Biochemist: The target is a group 2 family glycosyltransferase protein from Leptotrichia hofstadii.

Target sequence: MLMKLSVGIITFNEENRIGKTLDSVKGIADEIIVVDSGSNDRTVEIALAKGAKVFVEKWKGYGPQKNSVLKKCKGEWILLIDADEVISPQLKAKIKSIINSENPSGDVYKIKLRNIAFKKEIKFGGWDDYVIRLWKNGKVKINSREVHEQYQTDSQIKK

Starting minibinder: QLPPQSEIQAAVKRAAEAVAKQINLREALRDYYRAWYEFEGLDLDDADEQTERVLEILERRRQ

Backbone model:
Amino acid sequence: MLMKLSVGIITFNEENRIGKTLDSVKGIADEIIVVDSGSNDRTVEIALAKGAKVFVEKWKGYGPQKNSVLKKCKGEWILLIDADEVISPQLKAKIKSIINSENPSGDVYKIKLRNIAFKKEIKFGGWDDYVIRLWKNGKVKINSREVHEQYQTDSQIKK
Amino acid sequence: QLPPQSEIQAAVKRAAEAVAKQINLREALRDYYRAWYEFEGLDLDDADEQTERVLEILERRRQ
Repeated sequence: MLMKLSVGIITFNEENRIGKTLDSVKGIADEIIVVDSGSNDRTVEIALAKGAKVFVEKWKGYGPQKNSVLKKCKGEWILLIDADEVISPQLKAKIKSIINSENPSGDVYKIKLRNIAFKKEIKFGGWDDYVIRLWKNGKVKINSREVHEQYQTDSQIKK
Repeated sequence: QLPPQSEIQAAVKRAAEAVAKQINLREALRDYYRAWYEFEGLDLDDADEQTERVLEILERRRQ
């Protein structure tokens, strides 16, 4: 009875968005890991009430915070999303197909921003950008930069 | 031997219920963090610290 999918999220003061984000991964996530940097609002309360595994850790930069999430993920697959990103039903179905496949076409996947953006203003061209968000556990490393963190993999990246 | 993931998931559910109902919150959080930290082979004092950090946040918001 191994966990298939861990969803990881870093949070700070997202009480108005985190609930929808968590709802959008319900039904595909076997665990949800939230590392919160000391929110002052209802973010932690909402995440706990929605069944997330919440850990409060002081802010140490985007790379290290995300790596703290990854270290806690026990699923075969990791989906790392921002606290204000809502997964569309179409993307949810595709993720479910990938993680349940016996022979998936790849170990690391980019996701089009249009399928995960939530009320963000996206300038011309941004909706068609792909970002690495889904991978088999252990296939992607995030460097320790505080900003402009980079995702590193030896695996072929699929779309 | 370390607690299985099913015990951790049950503790997560109890913590979620405790937050929603505002009943037995400290006990539910302590049980959850201790189970998780024990599973990871980590110090239970750090588990108790997480319990207090979370309680402080939740209690501060209600003042």

Structural biologist: Every structure and binding outcome here is computed from a predicted interface, not measured.

Biochemist: The first step combines Q9F, E40K, Q50M and R60P. Binder Gln9, in helix 1, hydrogen-bonds to target Asp30's backbone, and Glu40, in helix 2, pairs with target Lys74. In helix 3, Gln50 meets target Phe55 and Val56, while Arg60 grazes target Ser39 and Asn40. Is the variant less effective?

Structural biologist: Yes, far less in the prediction, with no reliable placement. Charge reversal beside target Lys74 and a helix-breaking proline are both suspects.

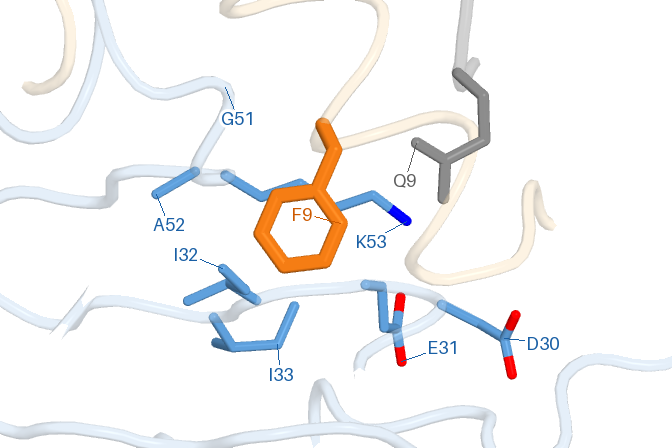
Q9F near target Asp30 and Lys53, overlaid on the parent pose, with the old side chain gray, the new orange and target residues blue. Each close-up shows one of several predicted models, with close polar atoms joined by dashes; a bond that most other predictions lack is treated as absent in the text.

Biochemist: Should I prioritize Y32E, Y37I and R60Q? The helix 2 tyrosines rest on target Lys53 and Phe55, respectively; Arg60 is peripheral.

Structural biologist: No, predicted binding falls sharply, and the pose is uncertain. Removing both rings may strip away packing against the target's strand.

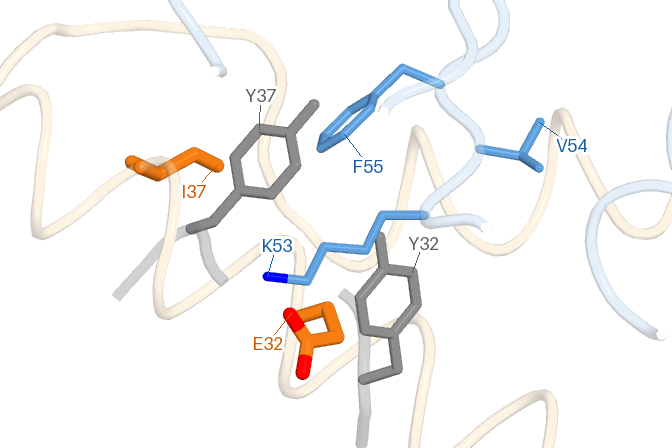
Y32E and Y37I beside target Lys53, Val54 and Phe55.

Biochemist: Tyr33, in helix 2, packs against target Val54 and Phe55 and hydrogen-bonds to that valine's backbone. Does Y33P give better affinity than the parent sequence?

Structural biologist: No, poorer predicted affinity, without a dependable pose. Proline lacks the ring and hydroxyl and probably distorts the helix too.

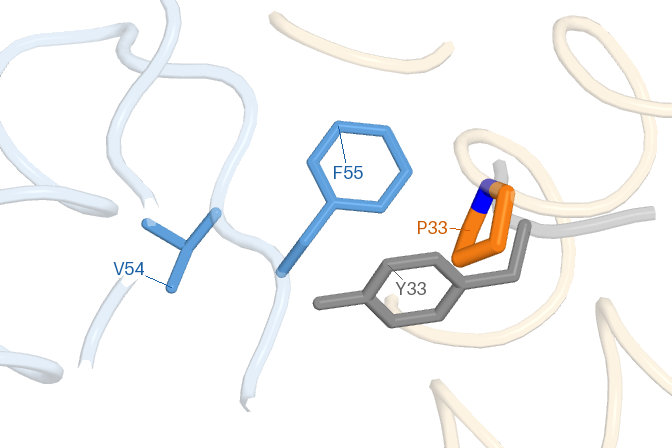
Y33P beside target Val54 and Phe55.

Biochemist: Characterise A16L, A18T, V19L and T51V. In helix 1, Ala16 touches target Ala49, and Val19 touches target Glu45 and Leu48. Ala18 and Thr51 have no lasting partners.

Structural biologist: Unfavourable: modelled binding suffers, and placement is unresolved. The leucines may crowd the target's helix, though neither is tested alone.

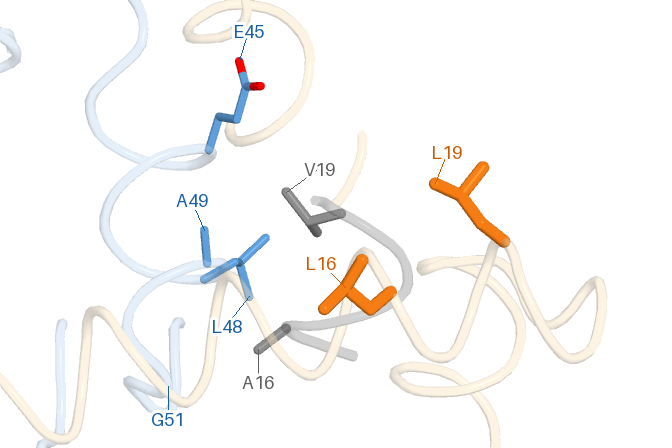
A16L and V19L overlaid on the parent pose, near target Glu45, Leu48 and Ala49.

Biochemist: What do Q5A, A16L, W36Y and I57E do to the complex's strength? Gln5, in helix 1, contacts target Met3 and Lys53, and Ala16 meets target Ala49. Trp36, in helix 2, covers target Phe55 and Lys72; Ile57, in helix 3, covers target Val44 and Val56.

Structural biologist: They are predicted to weaken it greatly, leaving no trustworthy pose. Pressing a carboxylate against valines could be costly, but any of these mutations might contribute.

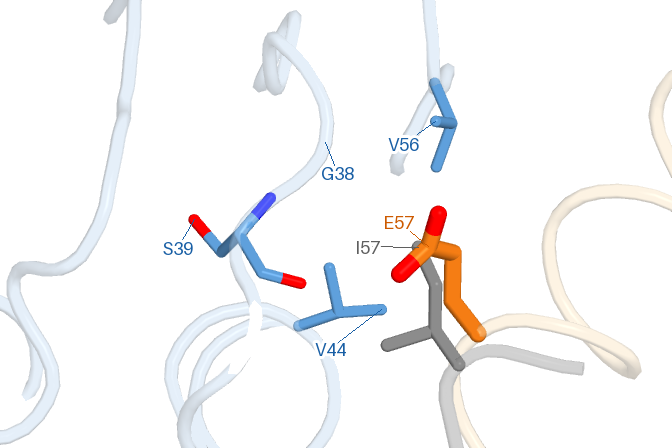
I57E near target Val44 and Val56.

Biochemist: E40D shortens the acid paired with target Lys74. Does it make the binder less effective?

Structural biologist: Yes, by prediction, and the docking becomes uncertain. The charge is preserved, so reach may matter here.

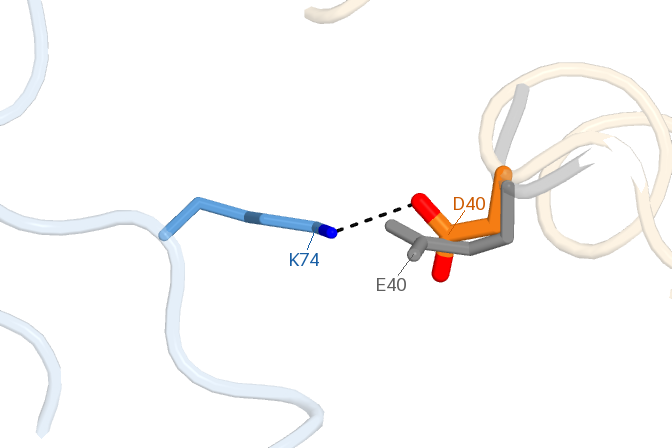
E40D beside target Lys74.

Biochemist: Should I prioritize I8F, E40Q and R61D? Ile8, in helix 1, brushes target Lys53, and Glu40 pairs with target Lys74. Arg61, in helix 3, lies against target Asp41 and Arg42 and pairs with target Glu45.

Structural biologist: No, expected binding falls, with no clear pose. Asp61 might repel the nearby target acids, though its effect isn't separable.

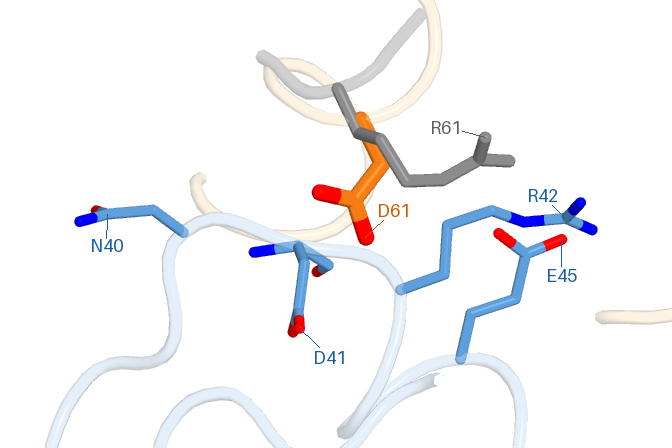
R61D near target Asp41, Arg42 and Glu45.

Biochemist: Do Y32K, Y37T, V54S and L58M improve affinity? The tyrosines contact target Lys53 and Phe55. In helix 3, binder Val54 skims target Val44, Leu48 and Val56, and Leu58 leans on target Glu45.

Structural biologist: No, computed affinity is much poorer, and no convincing complex emerges. Losing both rings is again a plausible cause, confounded by the other mutations.

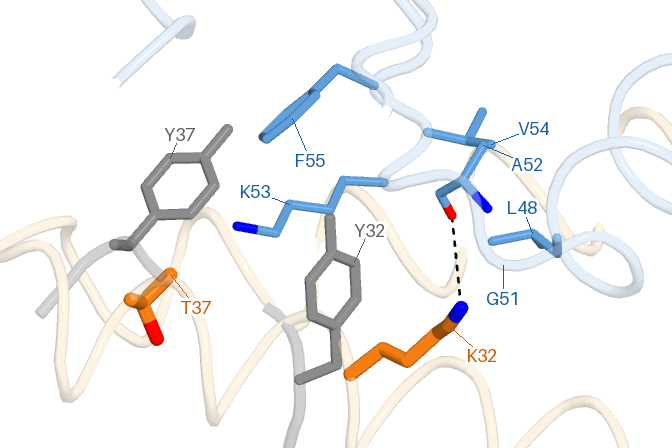
Y32K and Y37T near target Leu48, Lys53 and Phe55.

Biochemist: Characterise Q5E. Gln5 touches target Met3 and hydrogen-bonds to target Lys53.

Structural biologist: Neutral: predicted binding is about unaltered, so the parent sequence stays. Glu5 keeps the packing and forms a salt bridge with target Lys53, perhaps offset by repulsion from target Glu31.

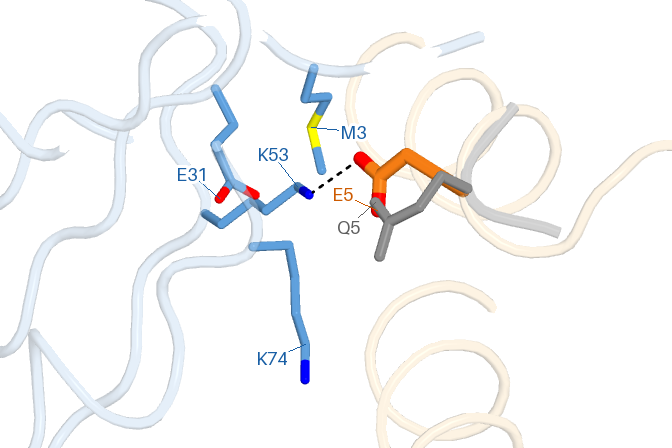
Q5E among target Met3, Glu31 and Lys53.

Biochemist: What does I8A do to the complex? Ile8 only brushes target Lys53.

Structural biologist: It weakens it in the prediction, and the pose is doubtful. So faint a contact doesn't explain that; Ile8 may support the binder's own fold.

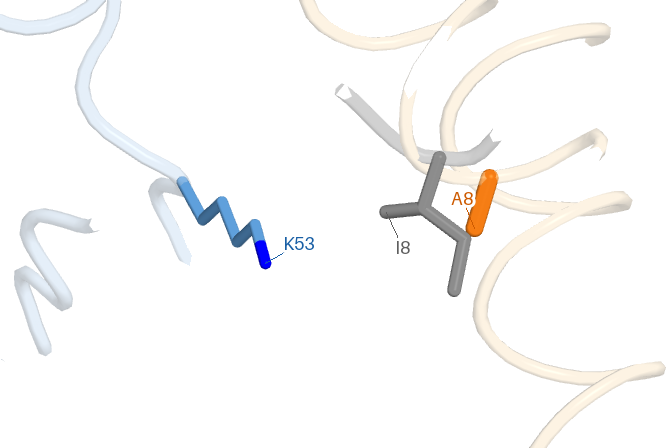
I8A near target Lys53.

Biochemist: Do V19L, Y33T, W36F and R62H make it less effective? Val19 contacts target Glu45 and Leu48, Tyr33 target Val54 and Phe55, and Trp36 target Phe55 and Lys72. Arg62, in helix 3, pairs with target Glu45.

Structural biologist: Yes, as modelled, with placement unsettled. Threonine probably cannot reach the backbone that Tyr33 bonds to, but the blame may be shared.

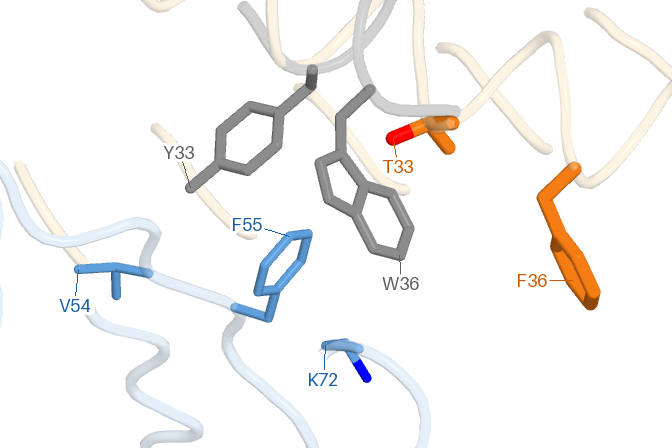
W36F and Y33T overlaid on the parent pose, beside target Val54, Phe55 and Lys72.

Biochemist: Should I prioritize W36L, F39Y, R53I and E56D? Trp36 covers target Phe55 and Lys72, and nearby Phe39 grazes target Lys74. In helix 3, Arg53 packs on target Val56 and hydrogen-bonds to its backbone; Glu56 has no stable partner.

Structural biologist: Yes, predicted binding rises greatly, and this becomes the parent sequence. Leu36 packs against target Lys53 and Phe55, Tyr39 against target Lys74, and Ile53 against target Val56; Asp56 stays free. Binder Tyr32 gains target Leu48 and a hydrogen bond to target Ala52's backbone, and Glu40 reaches target Phe55, while helix 1 loses some contacts. The smaller leucine may let helix 2 settle better, but no mutation earns the credit alone.

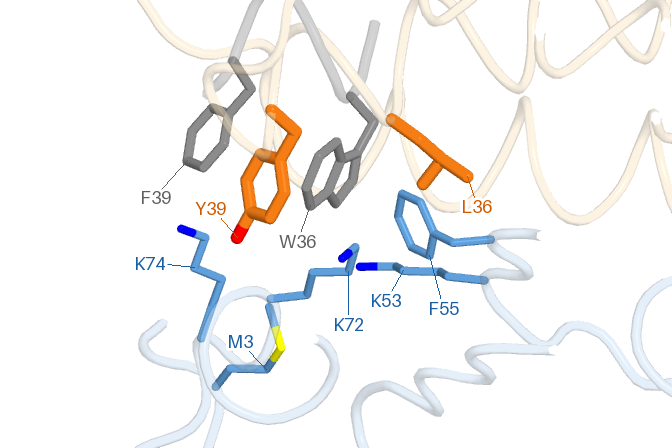
W36L and F39Y near target Lys53, Phe55, Lys72 and Lys74.

Biochemist: Leu58 leans on target Glu45. Does L58Y give better affinity than the new parent sequence?

Structural biologist: No, far poorer predicted affinity, with no credible pose. The bulky ring probably doesn't fit against the target's helix.

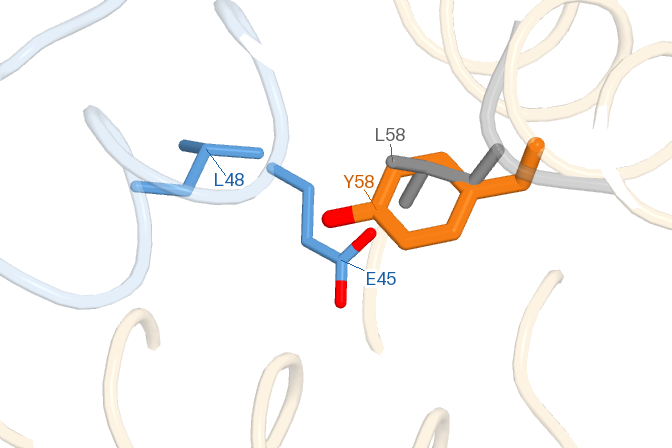
L58Y beside target Glu45 and Leu48.

Biochemist: Characterise E40Y. Glu40 now touches target Phe55 and Lys72 while pairing with target Lys74.

Structural biologist: Favourable: computed binding improves, so we carry it forward. Tyr40 packs against target Lys53, Phe55, Lys72 and Lys74 and hydrogen-bonds to target Glu31 and Lys53. Lysine stems offer a ring nonpolar surface, and that packing plus the hydrogen bonds apparently outweighs the lost salt bridge.

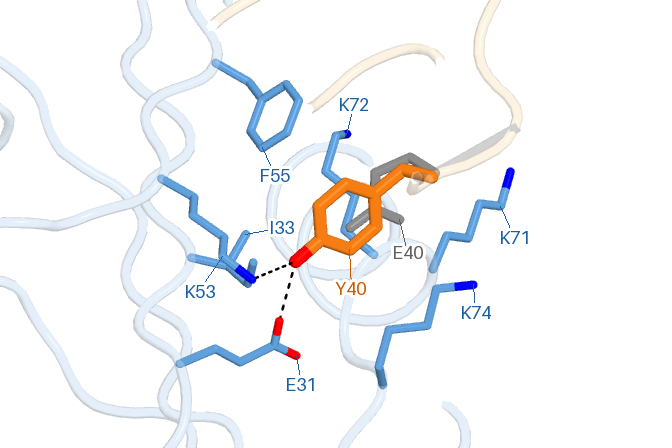
E40Y among target Glu31, Lys53, Phe55, Lys72 and Lys74.

Biochemist: Y40F removes the hydroxyl bonded to target Glu31 and Lys53. What does that do to the complex?

Structural biologist: It is predicted to weaken it, so Tyr40 stays. Phe40 still meets target Phe55, Lys72 and Lys74, but loses the hydrogen bonds and the packing on target Lys53. The hydroxyl likely anchors the ring.

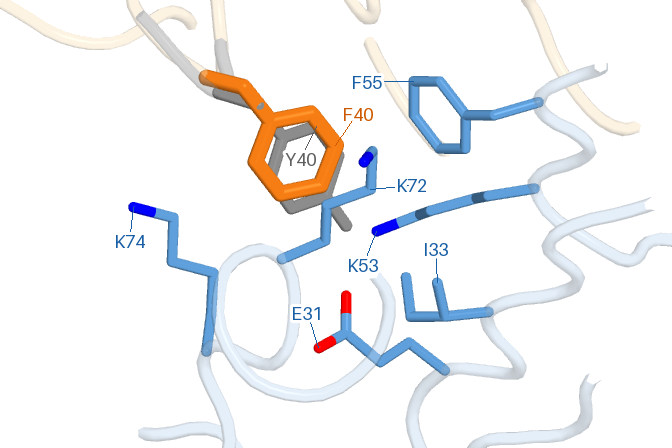
Y40F among target Glu31, Lys53, Phe55 and Lys74.

Biochemist: Do Q22D, Y37F, I53Y and R61H make it less effective? Loop residue Gln22 grazes target Glu45, Tyr37 contacts target Phe55, and Ile53 target Val56. Arg61 touches target Arg42 and pairs with target Glu45.

Structural biologist: No, about equally effective by prediction; we keep the parent sequence. Asp22 has no steady partner, while Phe37 and Tyr53 retain their packing. His61 rests on target Asp41 and Arg42 and hydrogen-bonds to the backbone of target Asn40 and Asp41. Binder Arg62 takes over the salt bridge with target Glu45, so gains and losses may cancel.

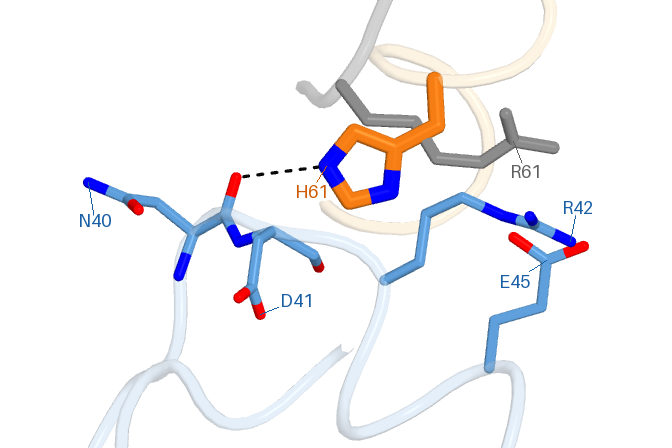
R61H near target Asn40, Asp41, Arg42 and Glu45.

Biochemist: Should I prioritize L2P, Q5E and I23E? Gln5 touches target Met3; Leu2 and Ile23 sit in loops without steady target contacts.

Structural biologist: Yes, predicted binding rises, and all are kept. Glu5 holds target Met3 and adds a salt bridge with target Lys53, while Pro2 and Glu23 remain off the interface. Q5E alone was neutral earlier, so either the changed background or the loop mutations may matter; the contacts don't settle it.

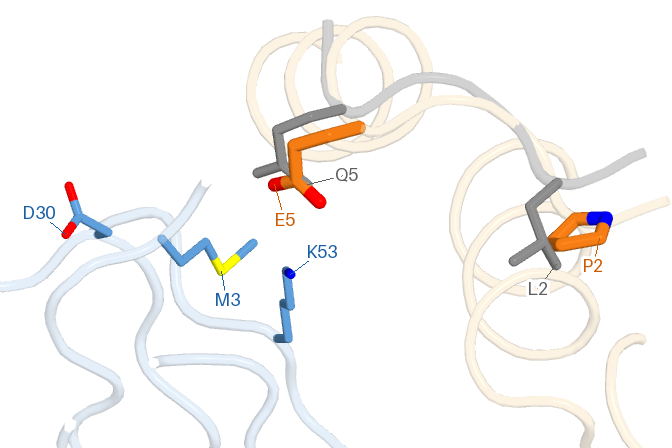
Q5E and L2P near target Met3, Asp30 and Lys53.

Biochemist: Which design is best overall?

Structural biologist: That one, with a confidently modelled interface and far better predicted binding than the start. It carries L2P, Q5E, I23E, W36L, F39Y, E40Y, R53I and E56D.

Final sequence: QPPPESEIQAAVKRAAEAVAKQENLREALRDYYRALYEYYGLDLDDADEQTEIVLDILERRRQ

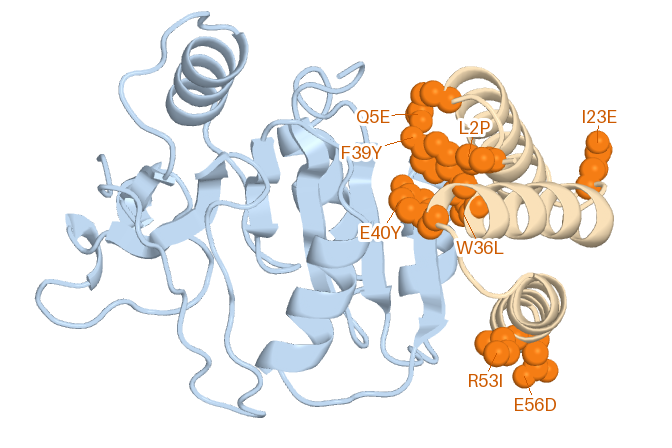
The final complex, with the target pale blue, the binder pale orange and side chains that differ from the start as orange spheres.

Biochemist: What does this target want from a binder?

Structural biologist: The predictions favor covering the target's strand from Lys53 to Val56 with nonpolar side chains and well-placed hydrogen bonds. On binder helix 2, that means Tyr32 and Tyr33 bonding to target backbone, Leu36 and an aromatic at 37 against target Phe55, and Tyr39 against target Lys74. The clearest single preference is tyrosine at 40, over glutamate or phenylalanine.

On helix 3, Gln50 bonds to target Val56's backbone, Ile53 and Ile57 cover that valine, and Leu58 meets target Glu45. Compact Ala16 and Val19 face the target's helix, and Glu5 can pair with target Lys53.

The predictions disfavor proline at 33, alanine at 8, aspartate at 40 and tyrosine at 58. Less certainly, since these mutations come in groups, they argue against removing the rings at 32 and 37, enlarging 16 and 19, or putting acids at 57 and 61.